Biochemist: The target is a Cro/Cl family transcriptional regulator from Actinomycetes, with this sequence: MKIQWRLRMAAAQREVWTGTELRRLLAEKAGLELSSASVSALFTKEPSQVKMTTLAALCTALDCSPNDLIEVDTTPVERPVAPPRAVADLPKAASAHGRSMPPL

The starting binder is a 121-residue nanobody: QVQLQESGGGLVQAGGSLRLSCAASGTDFRILMAGWYRQAPGKEREFVAAIDSGGEKNYADSVKGRFTISRDNAKNTVYLQMNSLKPEDTAVYYCAVLVIFEGDGDEEVYWGQGTQVTVSS

Modelled complex:
């Protein structure tokens, strides 16, 4: 699964381009005080995790929903065709008899 | 430093089309993200469209399906193709670009001075 952090695009939609502007909005609208370094990291680095309270504050500051901040690819991975277990290309020690596995 | 030159505005009848251009000039920079905003008389400036460095685009609901943002990285130029124009699209249109400078990696946002679009009914 792949998650895309879209804070910069969501912020641009609200005319917010800089960490200074975002920090001000977080404090004023959401009551969340973050250091300028923490805010800059949200813009410039894709976080591996974010507190739910920070996510809510970002939504409040930017008047957006979580879906504006995060895009998730939920496409299932394609399953590779499994090689036949035990019947094809097995180590010779494992196939002492020519296995005719049930077809299917 | 970077300077923006906007062009392509003007007067058009409802249903018509215009293409806005925003050309960035300067040395040793790349455009990370660009957007268009507009401000009608007596109203707050509002978002129209944005495009990032990967080509992902976002639009205001009021313009989806009618406007297309694009970019030409070789020319450092951002475009807004505006089709099926309505009188409510009348506004001054501003481009904004976020750049990164190749030397120290600083990021900075620049704003155009605005171009008038007037759509008559």
């Amino acid at each position: 699964m792949k998650i895309q952090w879209r804070l910069r695009m969501a912020a641009a939609q609200r005319e917010v381009w800089t960490g200074t502007e975002l920090r001000r909005l977080l404090a004023e609208k959401a009551g969340l005080e973050l250091s300028s370094a923490s805010v800059s990291a949200l813009f410039t680095k894709e976080p591996s995790q974010v507190k739910m309270t920070t996510l809510a504050a970002l939504c409040t500051a930017l008047d957006c929903s979580p879906n504006d901040l995060i895009e998730v690819d939920t496409t299932p991975v394609e399953r590779p065709v499994a090689p036949p277990r035990a019947v094809a290309d097995l180590p010779k020690a494992a196939s002492a008899h020519g296995r005719s596995m049930p077809p299917l | 430093q970077v300077q923006l030159q906007e062009s392509g505005g003007g007067l058009v009848q409802a249903g018509g089309s215009l293409r806005l251009s925003c050309a960035a000039s300067g040395t040793d920079f790349r455009i990370l993200m660009a957007g268009w905003y507009r401000q009608a008389p007596g109203k707050e400036r509002e978002f129209v469209a944005a495009i990032d460095s990967g080509g992902e685009k976002n639009y205001a609901d009021s313009v989806k399906g009618r406007f297309t943002i694009s970019r030409d990285n070789a020319k450092n130029t951002v475009y807004l193709q505006m089709n099926s124009l309505k009188p409510e699209d009348t506004a001054v249109y501003y481009c904004a670009v976020l750049v990164i400078f190749e030397g120290d990696g600083d990021e900075e946002v620049y704003w155009g001075q605005g171009t008038q679009v007037t759509v008559s009914s």

Where does it sit on the target?

Structural biologist: On a mostly helical site that includes target Arg8, Met9, Ala12 and Gln13, with Arg6, Glu15 and Trp17 in loops. Numbering is sequential along each chain, without an antibody scheme. All structures and binding effects here are computed, not measured.

Biochemist: Where does L98V stand relative to the starting design?

Structural biologist: Behind it in predicted binding, so the start remains the running best. Leu98 in the binder's CDR3 lies against target Arg8 and Trp17. Valine may be too short to reach them, but the variant has no reliable pose to confirm that.

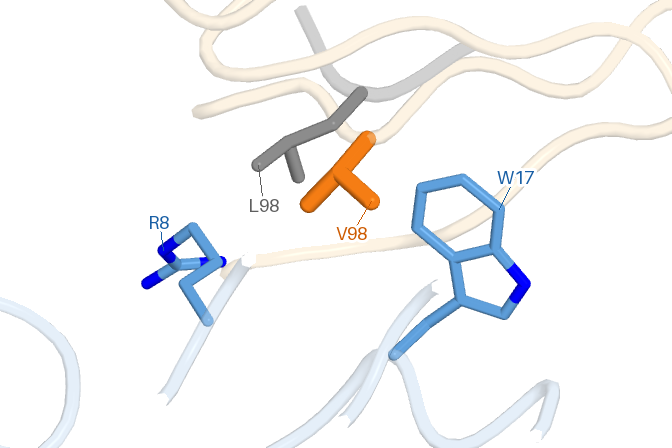
L98V beside target Arg8 and Trp17, with the old side chain gray, the new one orange and target residues blue. Each close-up shows one of several predicted models, with close polar atoms joined by dashes; a bond that most other predictions lack is treated as absent in the text.

Biochemist: Is A34G/V109A worse at binding than the running best?

Structural biologist: No, it's predicted to be better, and both edits carry forward. CDR1 position 34 grazes target Trp17 before and after. In CDR3, Val109 rested against that ring, whereas Ala109 only brushes it and target Thr18. Binder Asp52 gains a salt bridge to target Arg8. Smaller residues may let the binder settle differently, though neither edit can be credited alone.

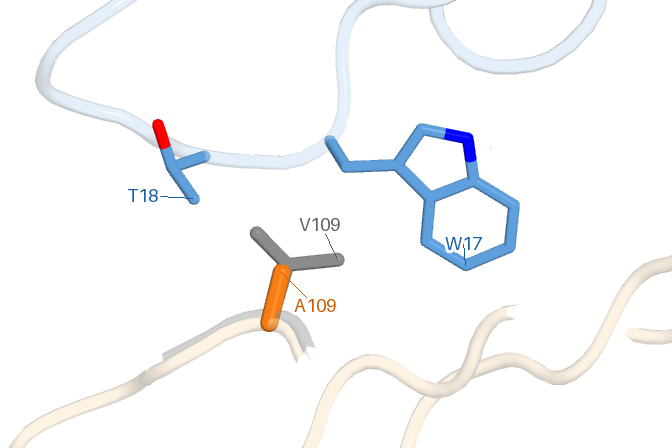
V109A near target Trp17 and Thr18, with the old binder laid onto the new pose.

Biochemist: Is D28A a stronger binder than the running best, or a weaker one?

Structural biologist: Neither; predicted binding is about equal, so Asp28 stays. This CDR1 position makes no lasting target contact with either side chain.

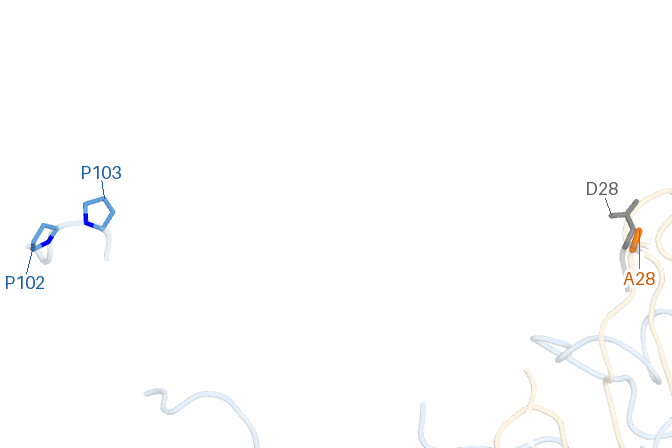
D28A with target Pro102 and Pro103.

Biochemist: Does G35L hurt binding?

Structural biologist: Yes, badly in the prediction, and it is dropped. CDR1 Gly35 hardly meets target Trp17, while leucine presses on target Ala12 and Trp17. However, binder Tyr37 loses its hydrogen bond to that tryptophan, Met33 loses its packing there, and binder Leu32 leaves target Thr44. The bulk seems to displace its neighbours' contacts.

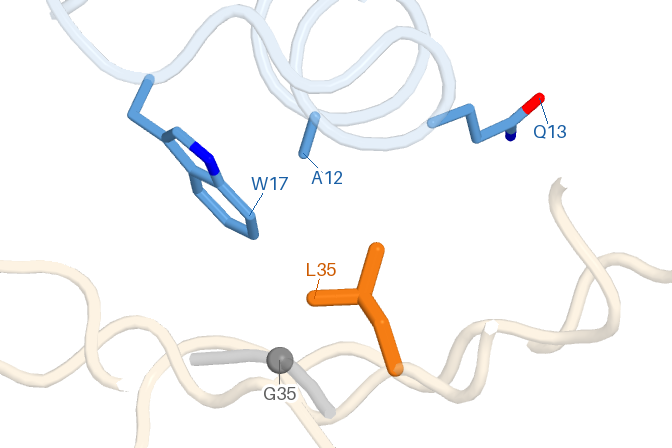
G35L with target Ala12, Gln13 and Trp17.

Biochemist: Does binding rise after D28H/E102K?

Structural biologist: No, it is predicted to stay flat, and neither edit is kept. Binder positions 28 in CDR1 and 102 in CDR3 have no stable target contact before or after, which may be why even a charge reversal matters little.

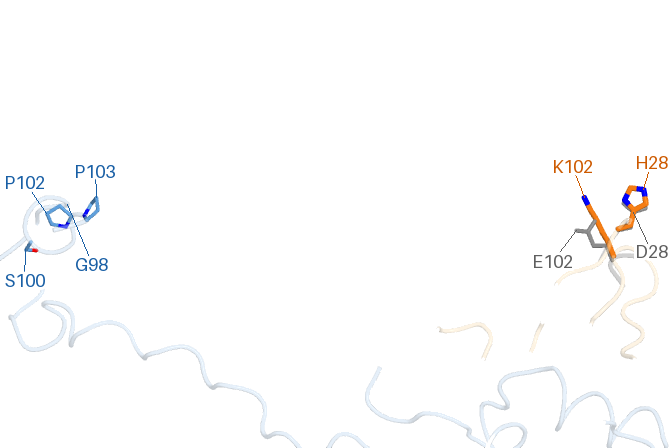
D28H/E102K with target Gly98, Ser100, Pro102 and Pro103.

Biochemist: Where does E56Y stand against the running best?

Structural biologist: Ahead in predicted binding, so it is kept. In the running best, CDR2 Glu56 lies against target Met9. Tyrosine covers both that methionine and target Arg6, and binder Ala109 now packs against target Trp17. An aromatic ring plausibly suits the broad surface that methionine and arginine offer.

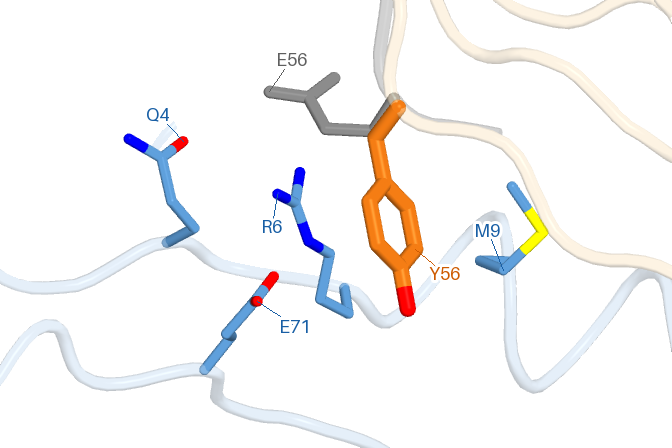
E56Y with target Gln4, Arg6, Met9 and Glu71.

Biochemist: Is K57V worse at binding than the running best?

Structural biologist: No, they're predicted to be comparable, and Lys57 stays. Either side chain at this CDR2 position only skims target Met9.

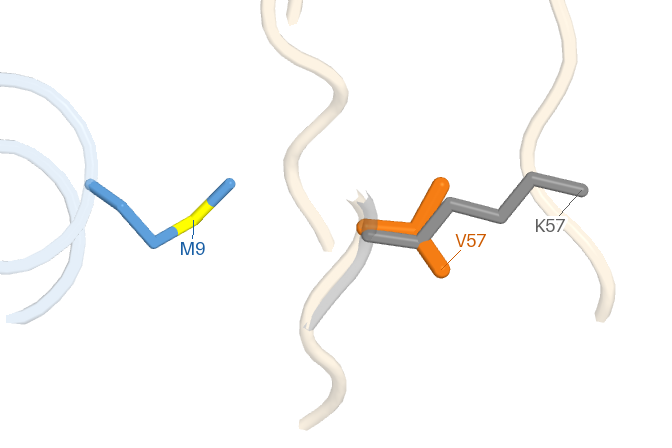
K57V beside target Met9.

Biochemist: Which describes L32D, a stronger binder or a weaker one?

Structural biologist: A much weaker one, as modelled, so Leu32 stays. This CDR1 leucine rests on target Thr44. Aspartate instead forms a salt bridge with target Arg8, while binder Leu98, Ile100 and Glu107 lose their contacts with target Phe43, Thr44 and Ser40, respectively. The new charge pair apparently cannot make up for that patch.

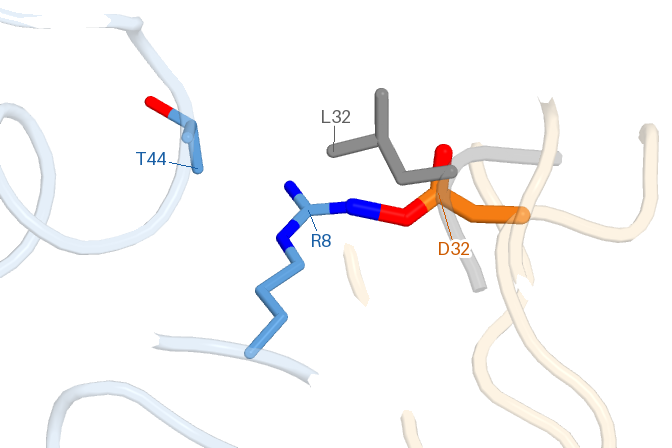
L32D with target Arg8 and Thr44.

Biochemist: Does G35N/D52N hurt binding?

Structural biologist: Yes, predicted binding drops sharply, and both are discarded. Light touches become packing, with binder Asn35 on target Trp17 and CDR2 Asn52 on target Met9. Binder Glu107 also gains a salt bridge to target Arg8. Yet the same contacts vanish as with G35L, which suggests crowding at 35 again, although losing the charge at 52 may contribute.

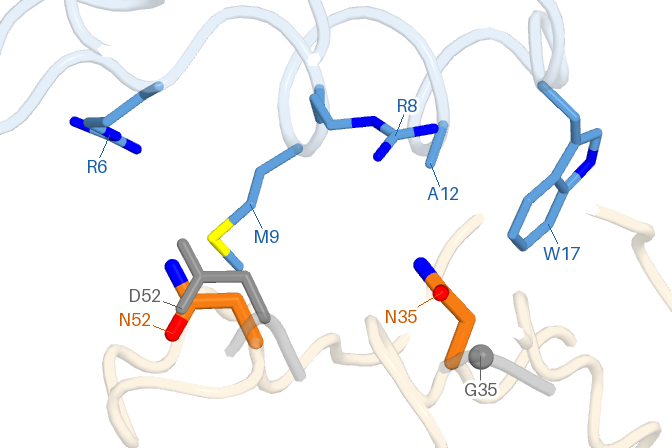
G35N/D52N with target Arg6, Arg8, Met9, Ala12 and Trp17.

Biochemist: Does binding rise after M33S/N58L?

Structural biologist: Yes, it rises in the prediction, giving a new running best. CDR1 Met33 lay against target Arg8, Met9 and Trp17, which serine only brushes. In CDR2, Leu58 trades asparagine's hydrogen bond to target Gln13 for packing and keeps contact with target Met9. Binder Asp52 also settles against that methionine, though binder Ile100 loosens from target Thr44. More room at 33, more nonpolar surface at 58, or both could explain the gain.

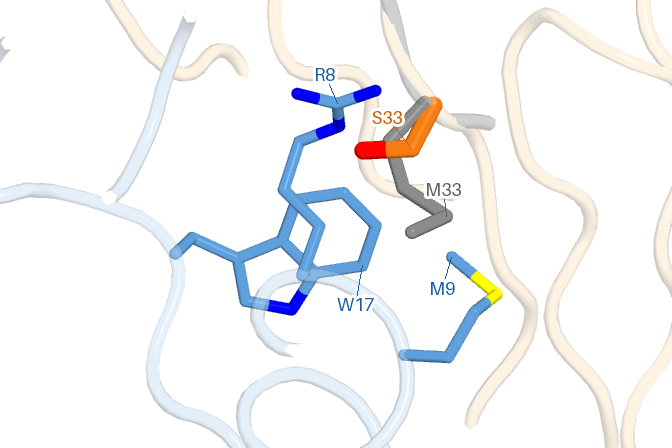
M33S with target Arg8, Met9 and Trp17.

Biochemist: Where does L98W/E107Q stand relative to the running best?

Structural biologist: Far behind in predicted binding, so it is set aside. Binder Trp98 contacts target Arg8, Trp17 and Phe43, as leucine did. CDR3 Gln107 gives up glutamate's hydrogen bond to target Ser40 and its packing on target Thr44, which binder Leu32 also leaves. Either the larger ring or the lost carboxylate could be responsible.

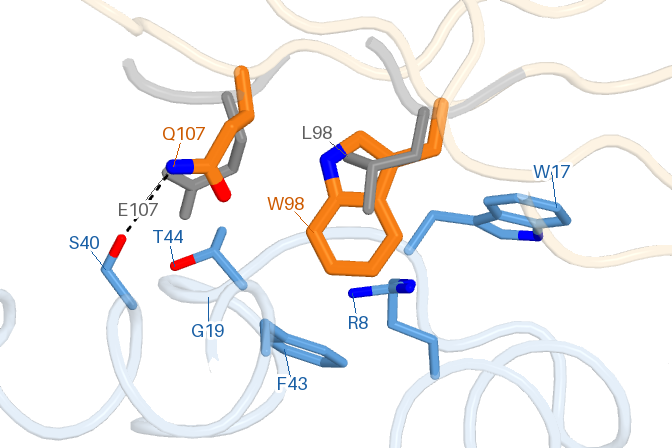
L98W/E107Q with target Arg8, Trp17, Ser40, Phe43 and Thr44.

Biochemist: Is G34I/D52Y worse at binding than the running best?

Structural biologist: Yes, far worse by prediction, and neither is kept. Binder Gly34 grazed target Trp17, while Asp52 paired with target Arg8 and lay against target Met9. Both edits add bulk and tyrosine removes a charge, but the variant's pose is too uncertain to describe new contacts.

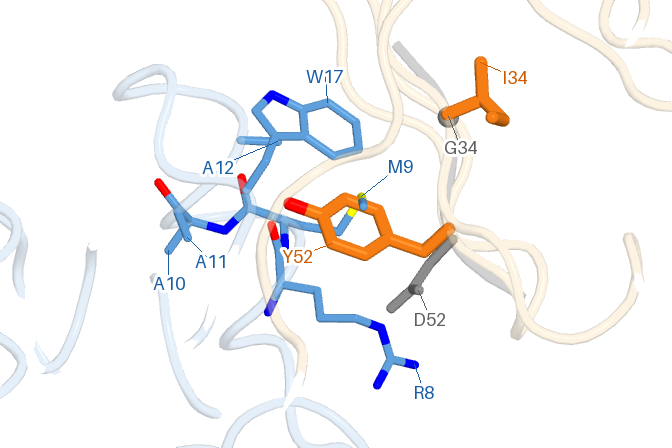
G34I/D52Y laid onto the earlier design's pose, with target residues including Arg8, Met9 and Trp17.

Biochemist: Is I100L a stronger binder or a weaker one?

Structural biologist: Neither; it is expected to bind equivalently, so Ile100 stays. Both of these similar CDR3 side chains make only glancing contact with target Thr44.

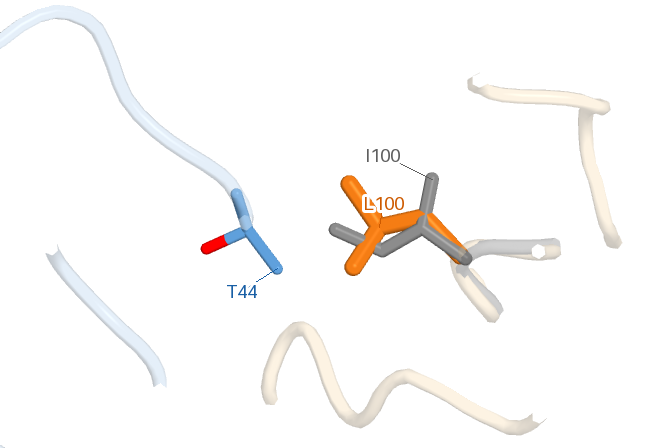
I100L beside target Thr44.

Biochemist: Does G54D/V97M hurt binding?

Structural biologist: No, it is predicted to help, and both carry forward. CDR2 Gly54 had no stable contact, but Asp54 forms a salt bridge with target Arg6, as binder Asp52 now does too. Binder Tyr56 reaches target Glu71, and binder Ile100 returns to target Thr44. CDR3 position 97 only skims target Trp17 either way. Charge pairing is the likelier explanation, but no variant separates the edits.

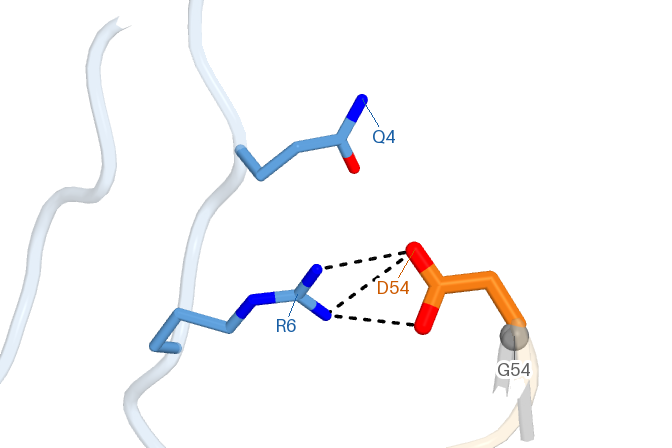
G54D with target Gln4 and Arg6.

Biochemist: Does binding rise after S33D/A50S?

Structural biologist: No, predicted binding falls steeply, so both are dropped. Binder Ser33 rested on target Arg8; aspartate adds a salt bridge there and contacts target Met9 and Trp17. But that arginine loses its salt bridge to binder Asp52 and hydrogen bond to Ser53, and binder Leu32 leaves target Thr44. The new acid may compete for an arginine that already has partners. CDR2 Ser50 keeps alanine's contact with target Met9, though its polarity could also cost something.

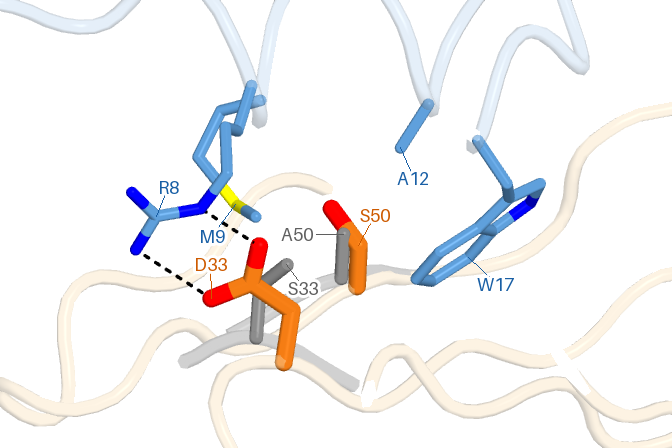
S33D/A50S with target Arg8, Met9, Ala12 and Trp17.

Biochemist: Where does G34N/Y56L stand against the running best?

Structural biologist: Behind in predicted binding, so it is not adopted. Binder Asn34, like glycine, hardly meets target Trp17. Binder Leu56 keeps target Arg6 and Met9 but loses Glu71, and the hydrogen bond from binder Ser53 to target Arg8 disappears. Shorter reach at 56 or replacing the flexible glycine could matter.

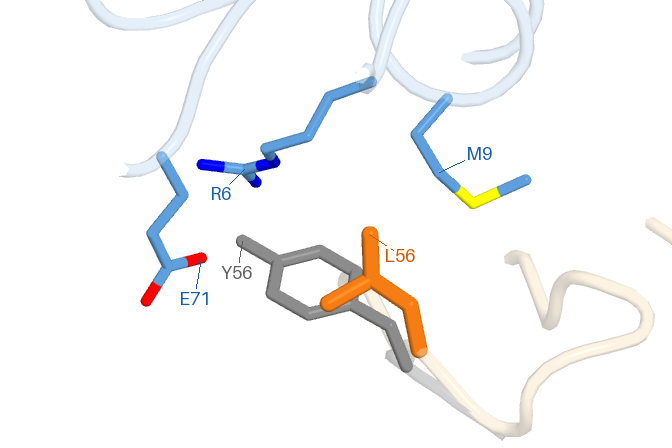
Y56L with target Arg6, Met9 and Glu71.

Biochemist: Is D52P/L58Y worse at binding than the running best?

Structural biologist: Yes, much worse as computed, and it is discarded. Binder Asp52 bridged target Arg6 and Arg8, while Leu58 covered target Met9 and Gln13. Proline cannot form salt bridges and constrains the backbone, and tyrosine may be too large, but without a dependable pose these remain guesses.

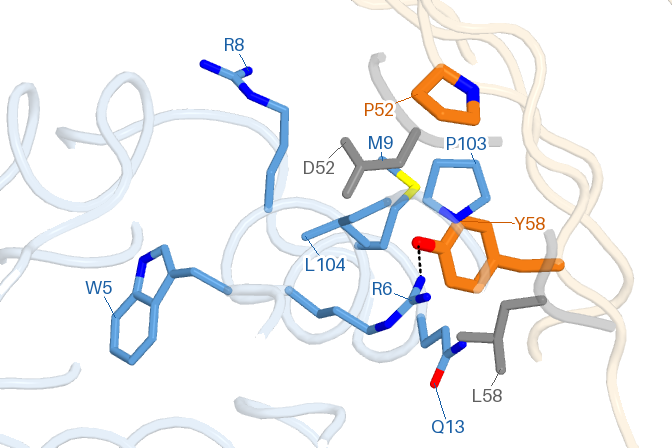
D52P/L58Y with target residues including Arg6, Arg8, Met9 and Gln13.

Biochemist: Which describes G35I/Y56L, a stronger binder or a weaker one?

Structural biologist: A far weaker one in the prediction, so neither edit stays. Binder Ile35 presses on target Ala12, whereas glycine just brushed target Trp17, and binder Leu56 retains only target Arg6. Binder Glu107 gains contacts with target Gly19 and Phe43, but binder Asp52 and Asp54 lose their bridges to target Arg6, and binder Leu98 leaves target Trp17. The drop exceeds that of the other Y56L variant, again pointing to bulk at 35.

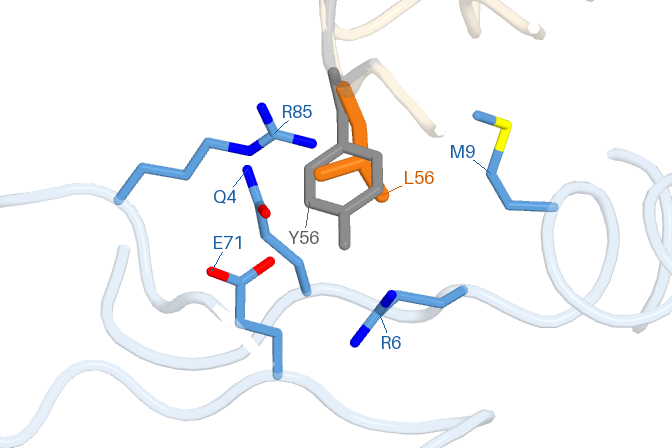
Y56L with target residues including Arg6, Met9 and Glu71, the old binder laid onto the new pose.

Biochemist: Does S33L hurt binding?

Structural biologist: Yes, it lowers predicted binding, so Ser33 stays. Leucine keeps serine's contact with target Arg8 and adds target Trp17. Those contacts don't explain the loss, though a preference for a small residue would fit the earlier replacement of methionine.

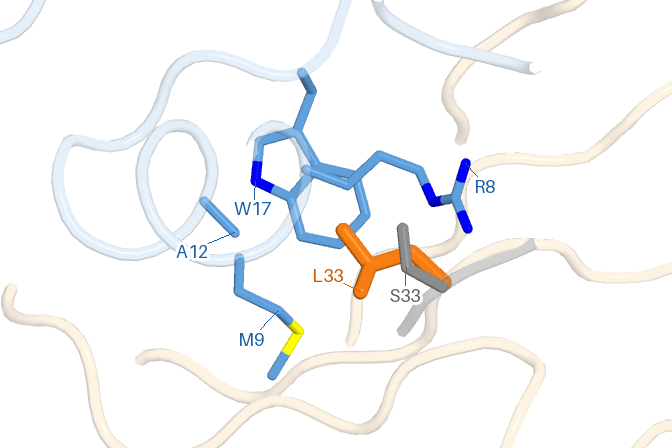
S33L with target Arg8, Met9, Ala12 and Trp17.

Biochemist: Which design is best overall?

Structural biologist: The one carrying M33S/A34G/G54D/E56Y/N58L/V97M/V109A. It is predicted to bind far better than the start, with a confidently modelled interface. Its sequence is: QVQLQESGGGLVQAGGSLRLSCAASGTDFRILSGGWYRQAPGKEREFVAAIDSDGYKLYADSVKGRFTISRDNAKNTVYLQMNSLKPEDTAVYYCAMLVIFEGDGDEEAYWGQGTQVTVSS

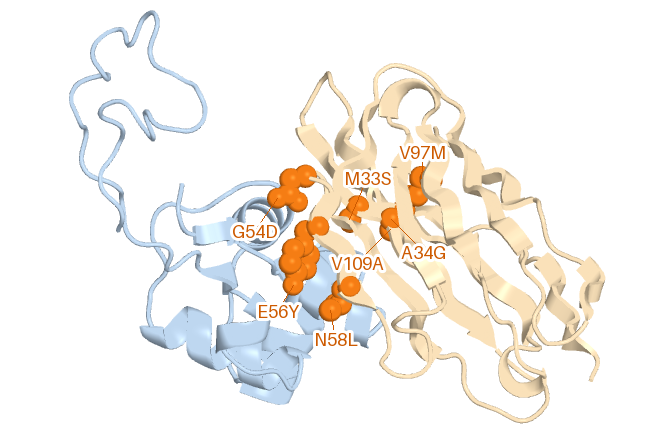
The final complex, with the target pale blue, the binder pale orange and side chains that differ from the start as orange spheres.

Biochemist: What does this target want from a binder?

Structural biologist: The predictions favor CDR2 acids at 52 and 54 to meet the target's Arg6 and Arg8, with tyrosine at 56 and leucine at 58 around target Met9. Among the retained edits, only E56Y shows its benefit alone.

Binder Tyr37, Ala96, Leu98, Ala109 and Trp111 surround target Trp17 with aromatic and aliphatic surface. Nonpolar binder Leu32 and Ile100 cover target Thr44, while binder Glu107 hydrogen-bonds to target Ser40. In the unedited framework, Arg45 pairs with target Glu15, and Phe47 rests on target Ala12 and Gln13.

The predictions also favor a compact stretch of CDR1, with serine at 33 and glycines at 34 and 35. They argue against enlarging those, placing acids at 32 or 33, replacing Asp52 or shortening Leu98, although several of these warnings rest on paired edits. Above all, they discourage adding a contact that displaces the interactions already around it.